An arginine on a helix of the target, a RidA family protein from Burkholderiaceae, is the landmark of this site. It sits beside an aspartate, with proline-bearing loops nearby. The binder is an antibody Fv, numbered sequentially along each of its heavy and light chains.

Target sequence: MSASSNLLTRLHATPEAARIPGVPDGVIVEKGRQVYLSGHVPIDDAGQILPPDFRAQVIQVFENLKRTMQHAGIEAHHLIRIAIYVCDLKPEHLPVIRDARSLIIDPANPPASTLIGVEALFNPDVRFEVDLIAVIPDAQ

Starting design: VH: EVQLVESGGGLVQPGGSLRLSCAASGFTLSLFEMHWVRQAPGKGLEWVGWISLLYGLTDYADSVKGRFTISADTSKNTAYLQMNSLRAEDTAVYYCARDDDGIFYWGQGTLVTVSS VL: DIQMTQSPSSLSASVGDRVTITCRASQDVLKRFAWYQQKPGKAPKLLIYSASSLQSGVPSRFSGSGSGTDFTLTISSLQPEDFATYYCQQDVGTTTTFGQGTKVEIK

Here is the predicted structure of the unmutated complex.
């Protein structure tokens, strides 16, 4: 059970029987400080782009996001929106992404989500990029 | 409100075929990942296979690959397990399960007995 | 396939005991990991999802921990209704694997 939060309300306009799992129709920000994360890419702590192994790149991006979330005090139920960009998106990529999302997403409190295929990202070796929008409580 | 009802189990001879049905209500089956899981008498749970109509993917355990096929009929909100070339070791209770991002909702199961 | 190894295979315990069951995955399963309870003649019941999240309606005496390859289910104070078989599960990729089960019996 997620902690009670006055910060966000998940919007569910779609009738329950027709809802796609893990994807609310939207997220309403009631209060708190909004945090807009840059797109994260599969660059390791040494500043190197990982080799083109899709699963390894996906995991690295989500680990990088997790680190940013920890520094900002963002918990999984604070996420407003996730945007996922995949070069040459194919069906076999989808379970890989689903699995790695578990590093940062609470399935009981999912963010609004967009997942799209793109022709290219800023570097040809980068096959995967994610950005987030989140909310955190007001400072003490 | 979520309900899964398996049917089609029974006694069949080795080498035979059966088709199991998993009728879903309270949700739209094609929006979820669906699994078949079996449990032989006195044994643990063994995954059989999986279908995602959203992803357009299926996959199977090595023990059944090439013999079993999972499909769905969206107009009937029903998943199927077609079992061919059945063997004695396929004897089990077969469950279907709706997978909601790692949260399984299980049916009651249907018994398949493969015996001469 | 990812192999899931539970320990112990069975255990005997008394009401009120603290029970710990472990599960090791043969490779990193991230947090794609769940614990189930099964009683004879019934379908499995989900207890813990995403390694440590308690399913709605499950008593707080159940808890899960771990990530990656090593996972633990703990029952802090065993109750009469907790005598059952427990299974771990991973669902990474397009496959799912269950542990062999741990039977918890009355001492």
């Amino acid at each position: 059970m997620s902690a009670s939060s006055n910060l966000l309300t998940r919007l569910h306009a779609t009738p329950e029987a027709a809802r796609i799992p893990g994807v609310p129709d939207g997220v309403i920000v009631e209060k708190g400080r909004q945090v807009y994360l840059s797109g994260h890419v599969p660059i390791d702590d040494a500043g190197q782009i990982l080799p083109p192994d899709f699963r390894a790149q996906v995991i690295q991006v989500f680990e990088n996001l997790k680190r940013t979330m920890q520094h900002a005090g963002i918990e999984a139920h604070h996420l407003i929106r996730i945007a996922i960009y995949v070069c040459d998106l194919k069906p076999e990529h989808l379970p890989v992404i689903r699995d790695a999302r578990s590093l940062i997403i609470d399935p009981a409190n999912p963010p609004a989500s967009t997942l799209i295929g793109v022709e290219a990202l800023f570097n040809p070796d980068v096959r995967f990029e994610v950005d987030l929008i989140a909310v955190i409580p007001d400072a003490q | 409100e979520v309900q899964l009802v398996e049917s089609g189990g029974g006694l069949v001879q080795p080498g035979g075929s059966l088709r199991l049905s998993c009728a879903a209500s309270g949700f739209t089956l094609s929006l979820f990942e669906m699994h078949w899981v079996r449990q032989a008498p006195g044994k643990g749970l063994e995954w059989v296979g999986w279908i995602s109509l959203l992803y357009g993917l299926t996959d199977y355990a090595d023990s059944v690959k090439g013999r079993f096929t999972i499909s769905a009929d969206t107009s009937k909100n029903t998943a199927y397990l077609q079992m061919n070339s059945l063997r004695a070791e396929d004897t089990a209770v077969y469950y279907c399960a709706r997978d909601d991002d790692g949260i399984f909702y299980w049916g009651q199961g249907t018994l398949v007995t493969v015996s001469s | 396939d990812i192999q899931m190894t539970q320990s112990p295979s069975s255990l005997s315990a008394s009401v009120g005991d603290r029970v710990t069951i472990t599960c090791r995955a043969s490779q990193d399963v991230l947090k794609r990991f769940a614990w189930y309870q099964q009683k004879p003649g019934k379908a499995p019941k989900l207890l813990i999802y995403s390694a440590s999240s308690l399913q709605s309606g499950v008593p707080s005496r159940f808890s899960g921990s771990g990530s990656g390859t090593d996972f633990t289910l703990t029952i802090s104070s065993l109750q009469p209704e907790d005598f059952a078989t427990y299974y771990c599960q991973q669902d990474v990729g397009t496959t799912t694997t269950f542990g062999q089960g741990t039977k918890v019996e009355i001492k």

All structures and outcomes here are computed predictions, and none has been tested by experiment. Each mutant is made from, and compared with, the working design, meaning the best so far. Binder residues are marked heavy or light, and all others, such as the arginine R98 and its neighbour D99, belong to the target.

## Heavy 33

What happens with E to Y at heavy position 33, in CDR-H1? Predicted affinity decreases. The glutamate packs against R98 and forms a salt bridge with it, whereas the neutral tyrosine keeps only the packing. Heavy Y55 also lets go of P95. New contacts with S102 and P107 apparently do not make up for these losses.

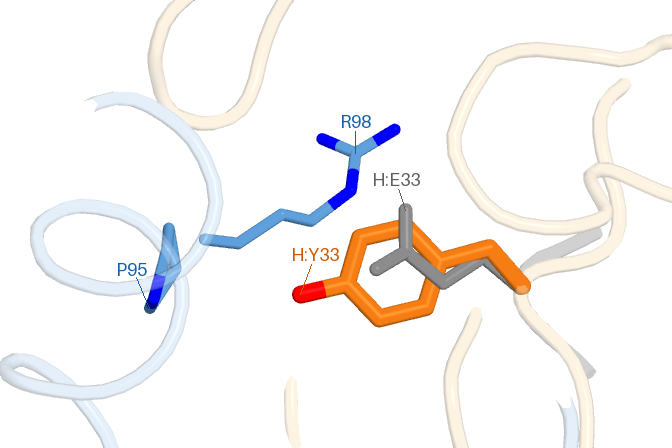
E to Y at heavy 33 near P95 and R98, with the old side chain gray, the new one orange and target residues blue. Each close-up shows one of several predicted models, with close polar atoms joined by dashes; the description keeps to bonds found in a majority of the models.

## Heavy 55 and light 93

How does Y to I at heavy position 55 (CDR-H2) fare alongside G to H at light position 93 (CDR-L3)? The pair is expected to reduce affinity. Isoleucine still lies against L94 and P95. Histidine reaches R55 and keeps the glycine's backbone hydrogen bond to D99, but loses the one to R98, while heavy L57 leaves P91. Heavy D99 and heavy D101 gain salt bridges to R98 and R101, to no avail. Either mutation could be responsible.

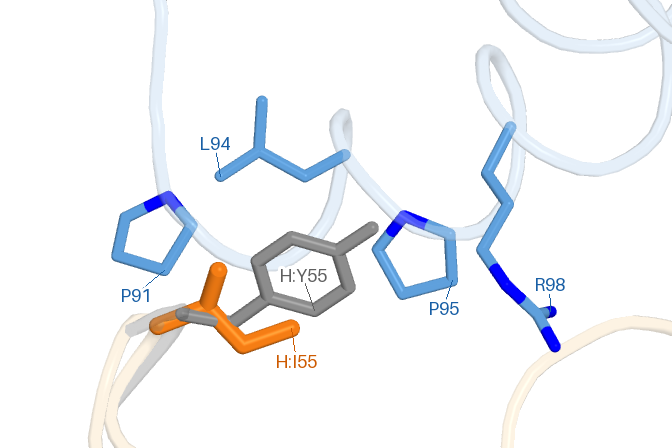
Y to I at heavy 55, with P91, L94, P95 and R98.

## Heavy 55

What about Y to W at heavy position 55? Predicted affinity increases, and this mutant becomes the working design. Tryptophan covers L94 and P95 as tyrosine does, and extends to R98. Its broader ring probably suits both the nonpolar patch and the long arginine side chain.

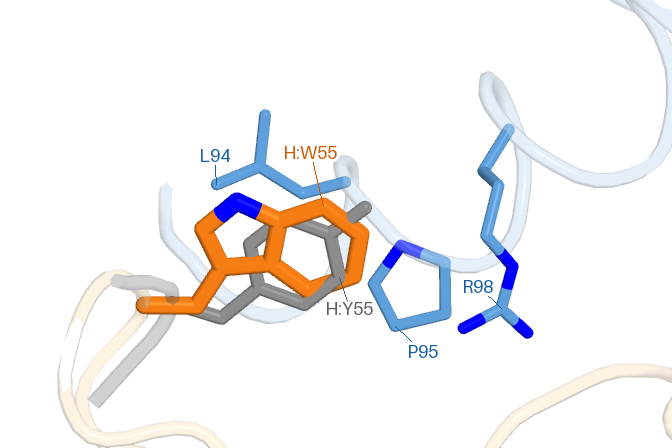
Y to W at heavy 55, with L94, P95 and R98.

## Light 50

Does S to M at light position 50, in CDR-L2, make a difference? Predicted affinity is about the same, so serine stays. Serine only grazes P107, while the longer methionine rests on both S102 and P107. Extra contact here brings no evident benefit.

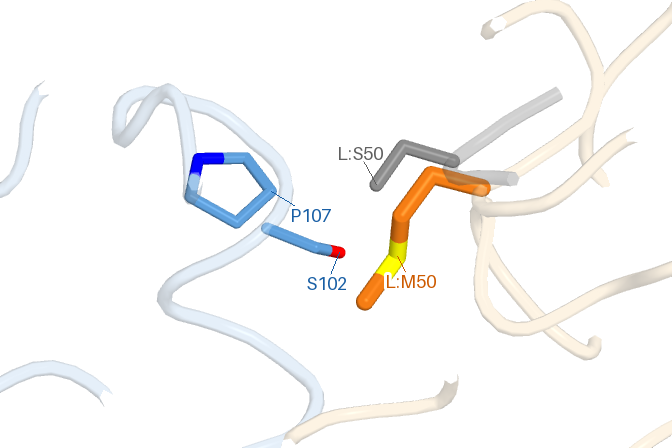
S to M at light 50, with S102 and P107.

## Heavy 26 and light 30

What follows from G to R at heavy position 26 (CDR-H1) with L to T at light position 30 (CDR-L1)? The result is a predicted loss. Heavy 26 hardly meets A17 in either form. At light 30, leucine's packing on D99 gives way to threonine's on L103. Light V92 also loses D99, and light D91 loses its backbone hydrogen bond to R98. A looser hold on the helix is plausible, though neither mutation is tested alone.

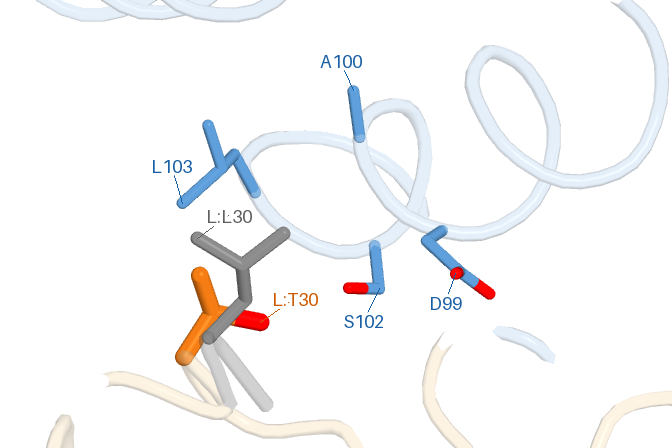
L to T at light 30, with D99, A100, S102 and L103.

## Heavy 55 again

What does W to I at heavy position 55 do? It is expected to reduce affinity. Isoleucine retains L94 and P95 but falls short of R98. Of the three side chains tried here, only tryptophan spans all of these residues, which suggests that reach matters as well as nonpolar character.

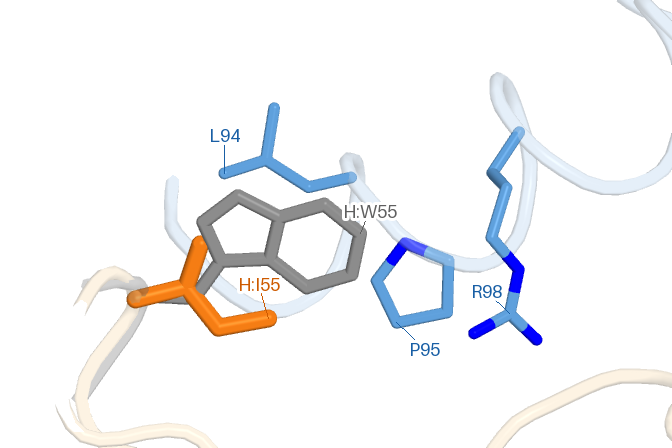
W to I at heavy 55, with L94, P95 and R98.

## Light 28

How does D to E at light position 28, in CDR-L1, turn out? Predicted affinity holds steady, and the mutation is not kept. Both acids merely brush R55, so the added length does not yield a salt bridge.

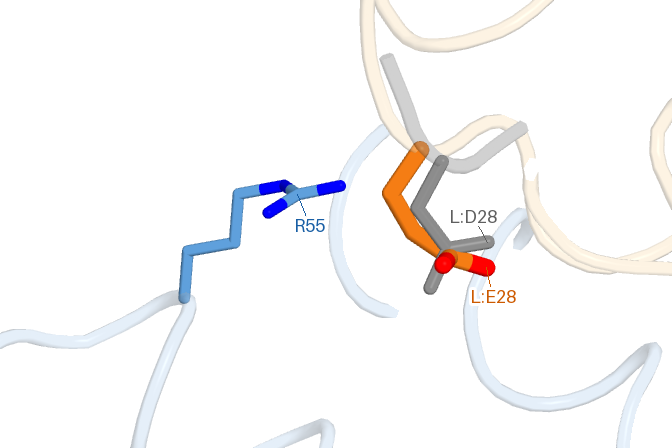
D to E at light 28, with R55.

## Light 93

What is the effect of G to I at light position 93? Predicted affinity decreases. As with histidine, the backbone hydrogen bond to D99 survives and the one to R98 goes. Light D91 loses its bond to R98 too. Glycine, with no side chain to accommodate, probably lets this loop settle against the helix.

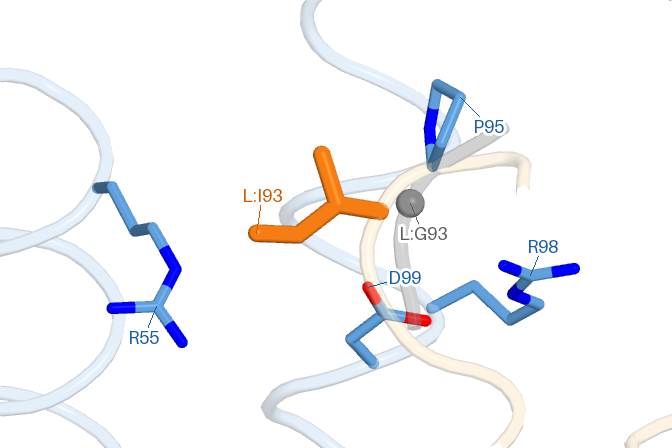
G to I at light 93, with R55, P95, R98 and D99.

## Heavy 32

Does F to Y at heavy position 32, in CDR-H1, shift anything? No real change in affinity is predicted, and phenylalanine remains. Either ring lies against P21, and the added hydroxyl finds no new partner on the target.

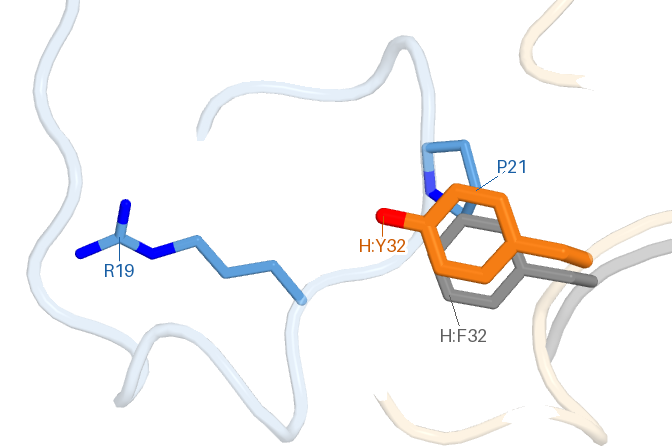
F to Y at heavy 32, with R19 and P21.

## Light 32

What comes of R to F at light position 32, in CDR-L1? The predicted loss is large. Arginine packs along R98 and D99 and forms a salt bridge with D99, despite the like charge of R98 close by. With phenylalanine, the complex cannot be modelled reliably, so its contacts are unknown. The charge pairing that a neutral ring cannot supply may help anchor the binder.

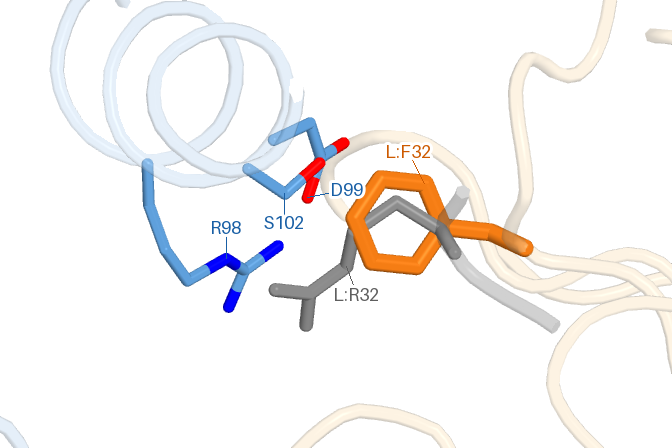
R to F at light 32, with R98, D99 and S102.

## Heavy 100

How does D to T at heavy position 100, in CDR-H3, compare? Predicted affinity is essentially unchanged, so aspartate is retained. It skims P21 and G22, while threonine sits more fully against P21. This position seems to tolerate either small polar side chain.

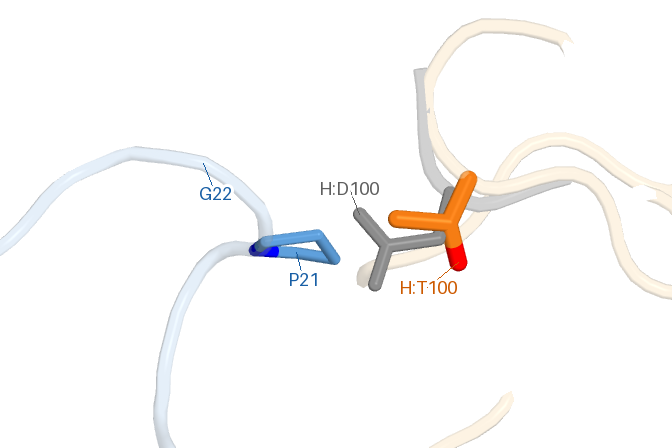
D to T at heavy 100, with P21 and G22.

## Heavy 27

What about F to I at heavy position 27, in CDR-H1? There is neither a predicted gain nor a predicted loss, and the working design stands. Both nonpolar side chains have only glancing contact with A17, leaving little for the swap to alter.

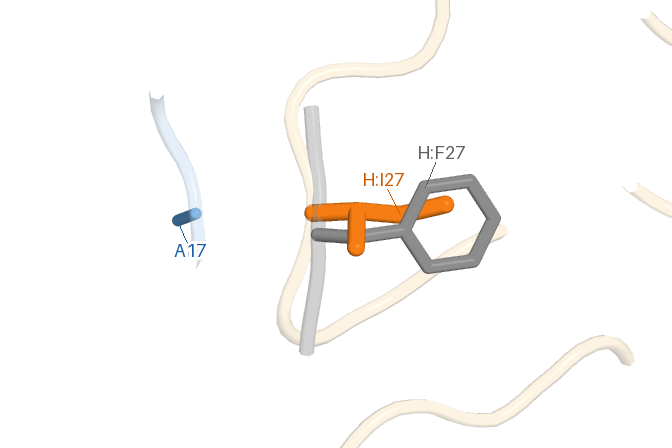
F to I at heavy 27, with A17.

## Heavy 57 and light 92

What happens when L to R at heavy position 57 (CDR-H2) joins V to T at light position 92 (CDR-L3)? Predicted affinity decreases sharply. Leucine rests on P91 and P95, but arginine leaves both and scarcely reaches E92. Light T94 also loses P95, despite new contacts elsewhere with I59 and P107. Light 92 packs on D99 throughout. A charged side chain at the proline patch is the likelier cause, although the pairing leaves this unproven.

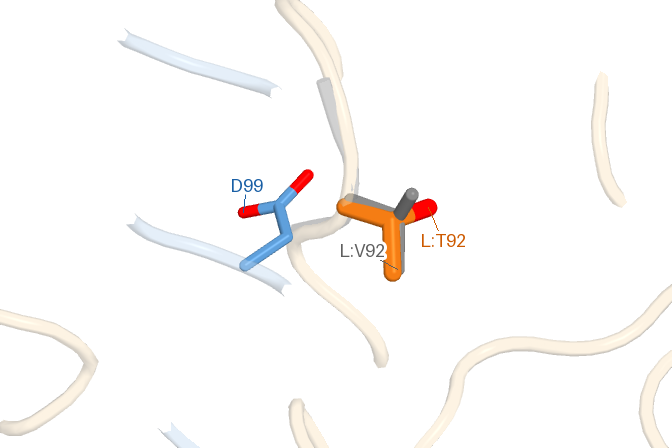
V to T at light 92, with D99.

## Light 91

What does D to N at light position 91, in CDR-L3, bring? It is expected to enhance affinity and is carried forward. The backbone hydrogen bond to R98 disappears, and asparagine only grazes R98 and D99. Meanwhile, light L30 gains L103, and light K31 and light R32 gain S102. Removing a negative charge near D99 may let the light chain settle better. The lost bond is evidently dispensable here, which weakens it as an explanation for earlier losses.

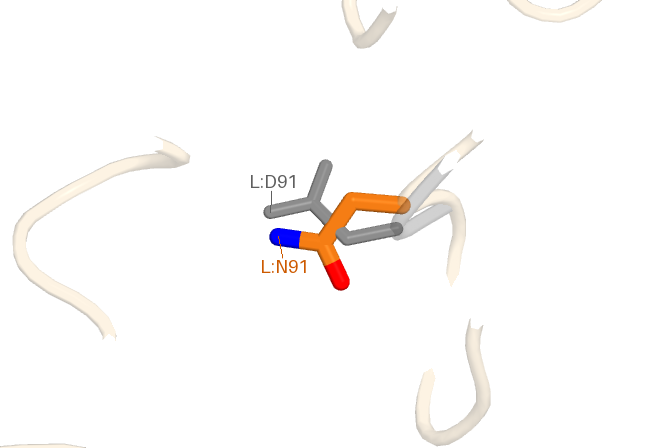
D to N at light 91, with no target residue near enough to be drawn.

## Heavy 29 and light 92

How does L to S at heavy position 29 (CDR-H1) fare with V to T at light position 92? The pair gives a predicted gain, and both mutations enter the working design. Leucine has no consistent target contact, and serine just brushes E16, but the contacts around it shift. Heavy S30 gains a hydrogen bond to the R19 backbone, and heavy F32 adds R19 and I20. In exchange, heavy T28 loses a hydrogen bond to A17, heavy L31 leaves A18, and heavy E33 stops packing on R98. Light T92 stays on D99. CDR-H1 may fit better this way, but the credit cannot be divided.

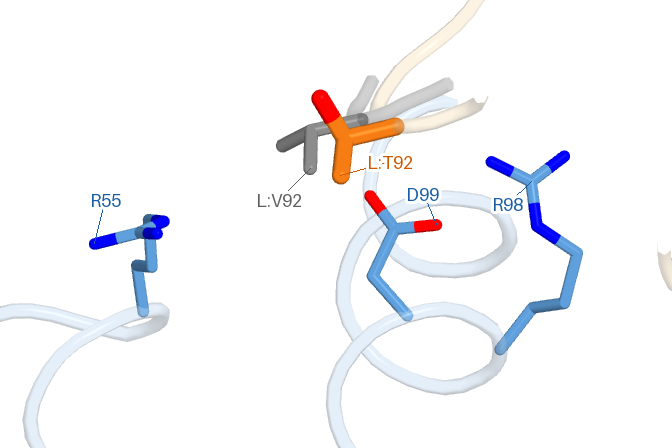
V to T at light 92, with R55, R98 and D99.

## Light 92

What is the result of T to N at light position 92? It is expected to reduce affinity greatly. Asparagine still packs on D99, and heavy E33 regains its salt bridge with R98, yet heavy F32 loses R19, I20 and P21. The local contacts do not explain this distant change. Perhaps the branched shape shared by valine and threonine helps position the binder.

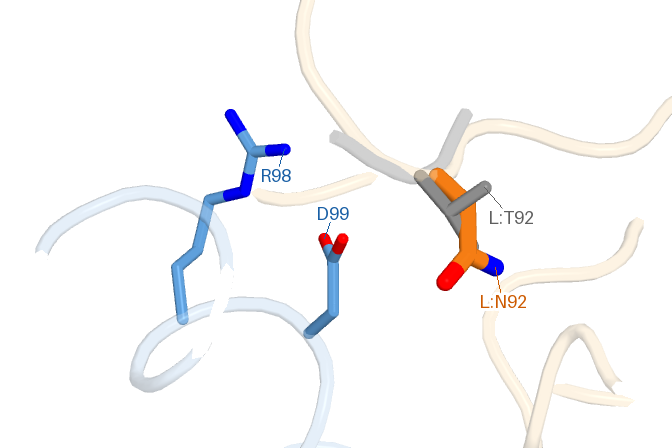
T to N at light 92, with R98 and D99.

## The resulting design

The best design carries L to S at heavy 29, Y to W at heavy 55, D to N at light 91 and V to T at light 92. Its interface is modelled with confidence, and its predicted gain over the start is large.

Final design: VH: EVQLVESGGGLVQPGGSLRLSCAASGFTSSLFEMHWVRQAPGKGLEWVGWISLLWGLTDYADSVKGRFTISADTSKNTAYLQMNSLRAEDTAVYYCARDDDGIFYWGQGTLVTVSS VL: DIQMTQSPSSLSASVGDRVTITCRASQDVLKRFAWYQQKPGKAPKLLIYSASSLQSGVPSRFSGSGSGTDFTLTISSLQPEDFATYYCQQNTGTTTTFGQGTKVEIK

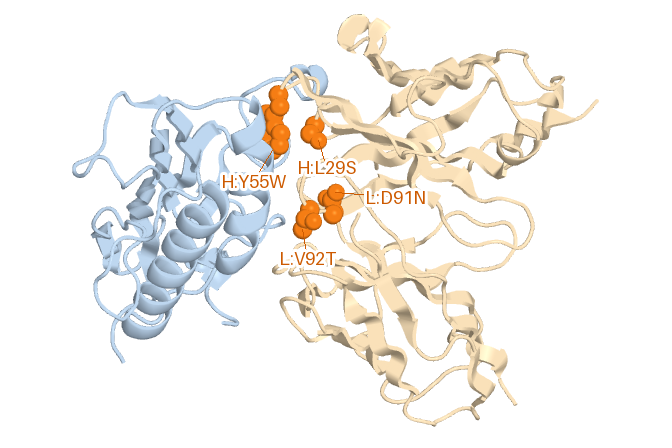
The whole final complex, with the target pale blue, the binder pale orange and side chains that differ from the start as orange spheres.

## What the target wants

The predictions favor a close hold on the helix around R98 and D99. That means tryptophan at heavy 55 to span L94, P95 and R98, arginine at light 32 to pair with D99, and glycine at light 93 for backbone hydrogen bonds to R98 and D99. They also favor neutral asparagine at light 91 and a small branched side chain at light 92. On evidence from paired mutations only, leucine looks preferable at heavy 57 and light 30.

The loop from R19 to P21 takes an aromatic ring at heavy 32, in a design with serine at heavy 29, while light Y49 and heavy I103 cover P107 and A108. The swaps tried at heavy 27, heavy 100, light 28 and light 50 matter little.

The predictions argue most strongly against phenylalanine at light 32, asparagine at light 92 and, less certainly, arginine at heavy 57. They also disfavor isoleucine at heavy 55, bulk at light 93 and tyrosine at heavy 33, even though the glutamate there ends up against P21 without its salt bridge.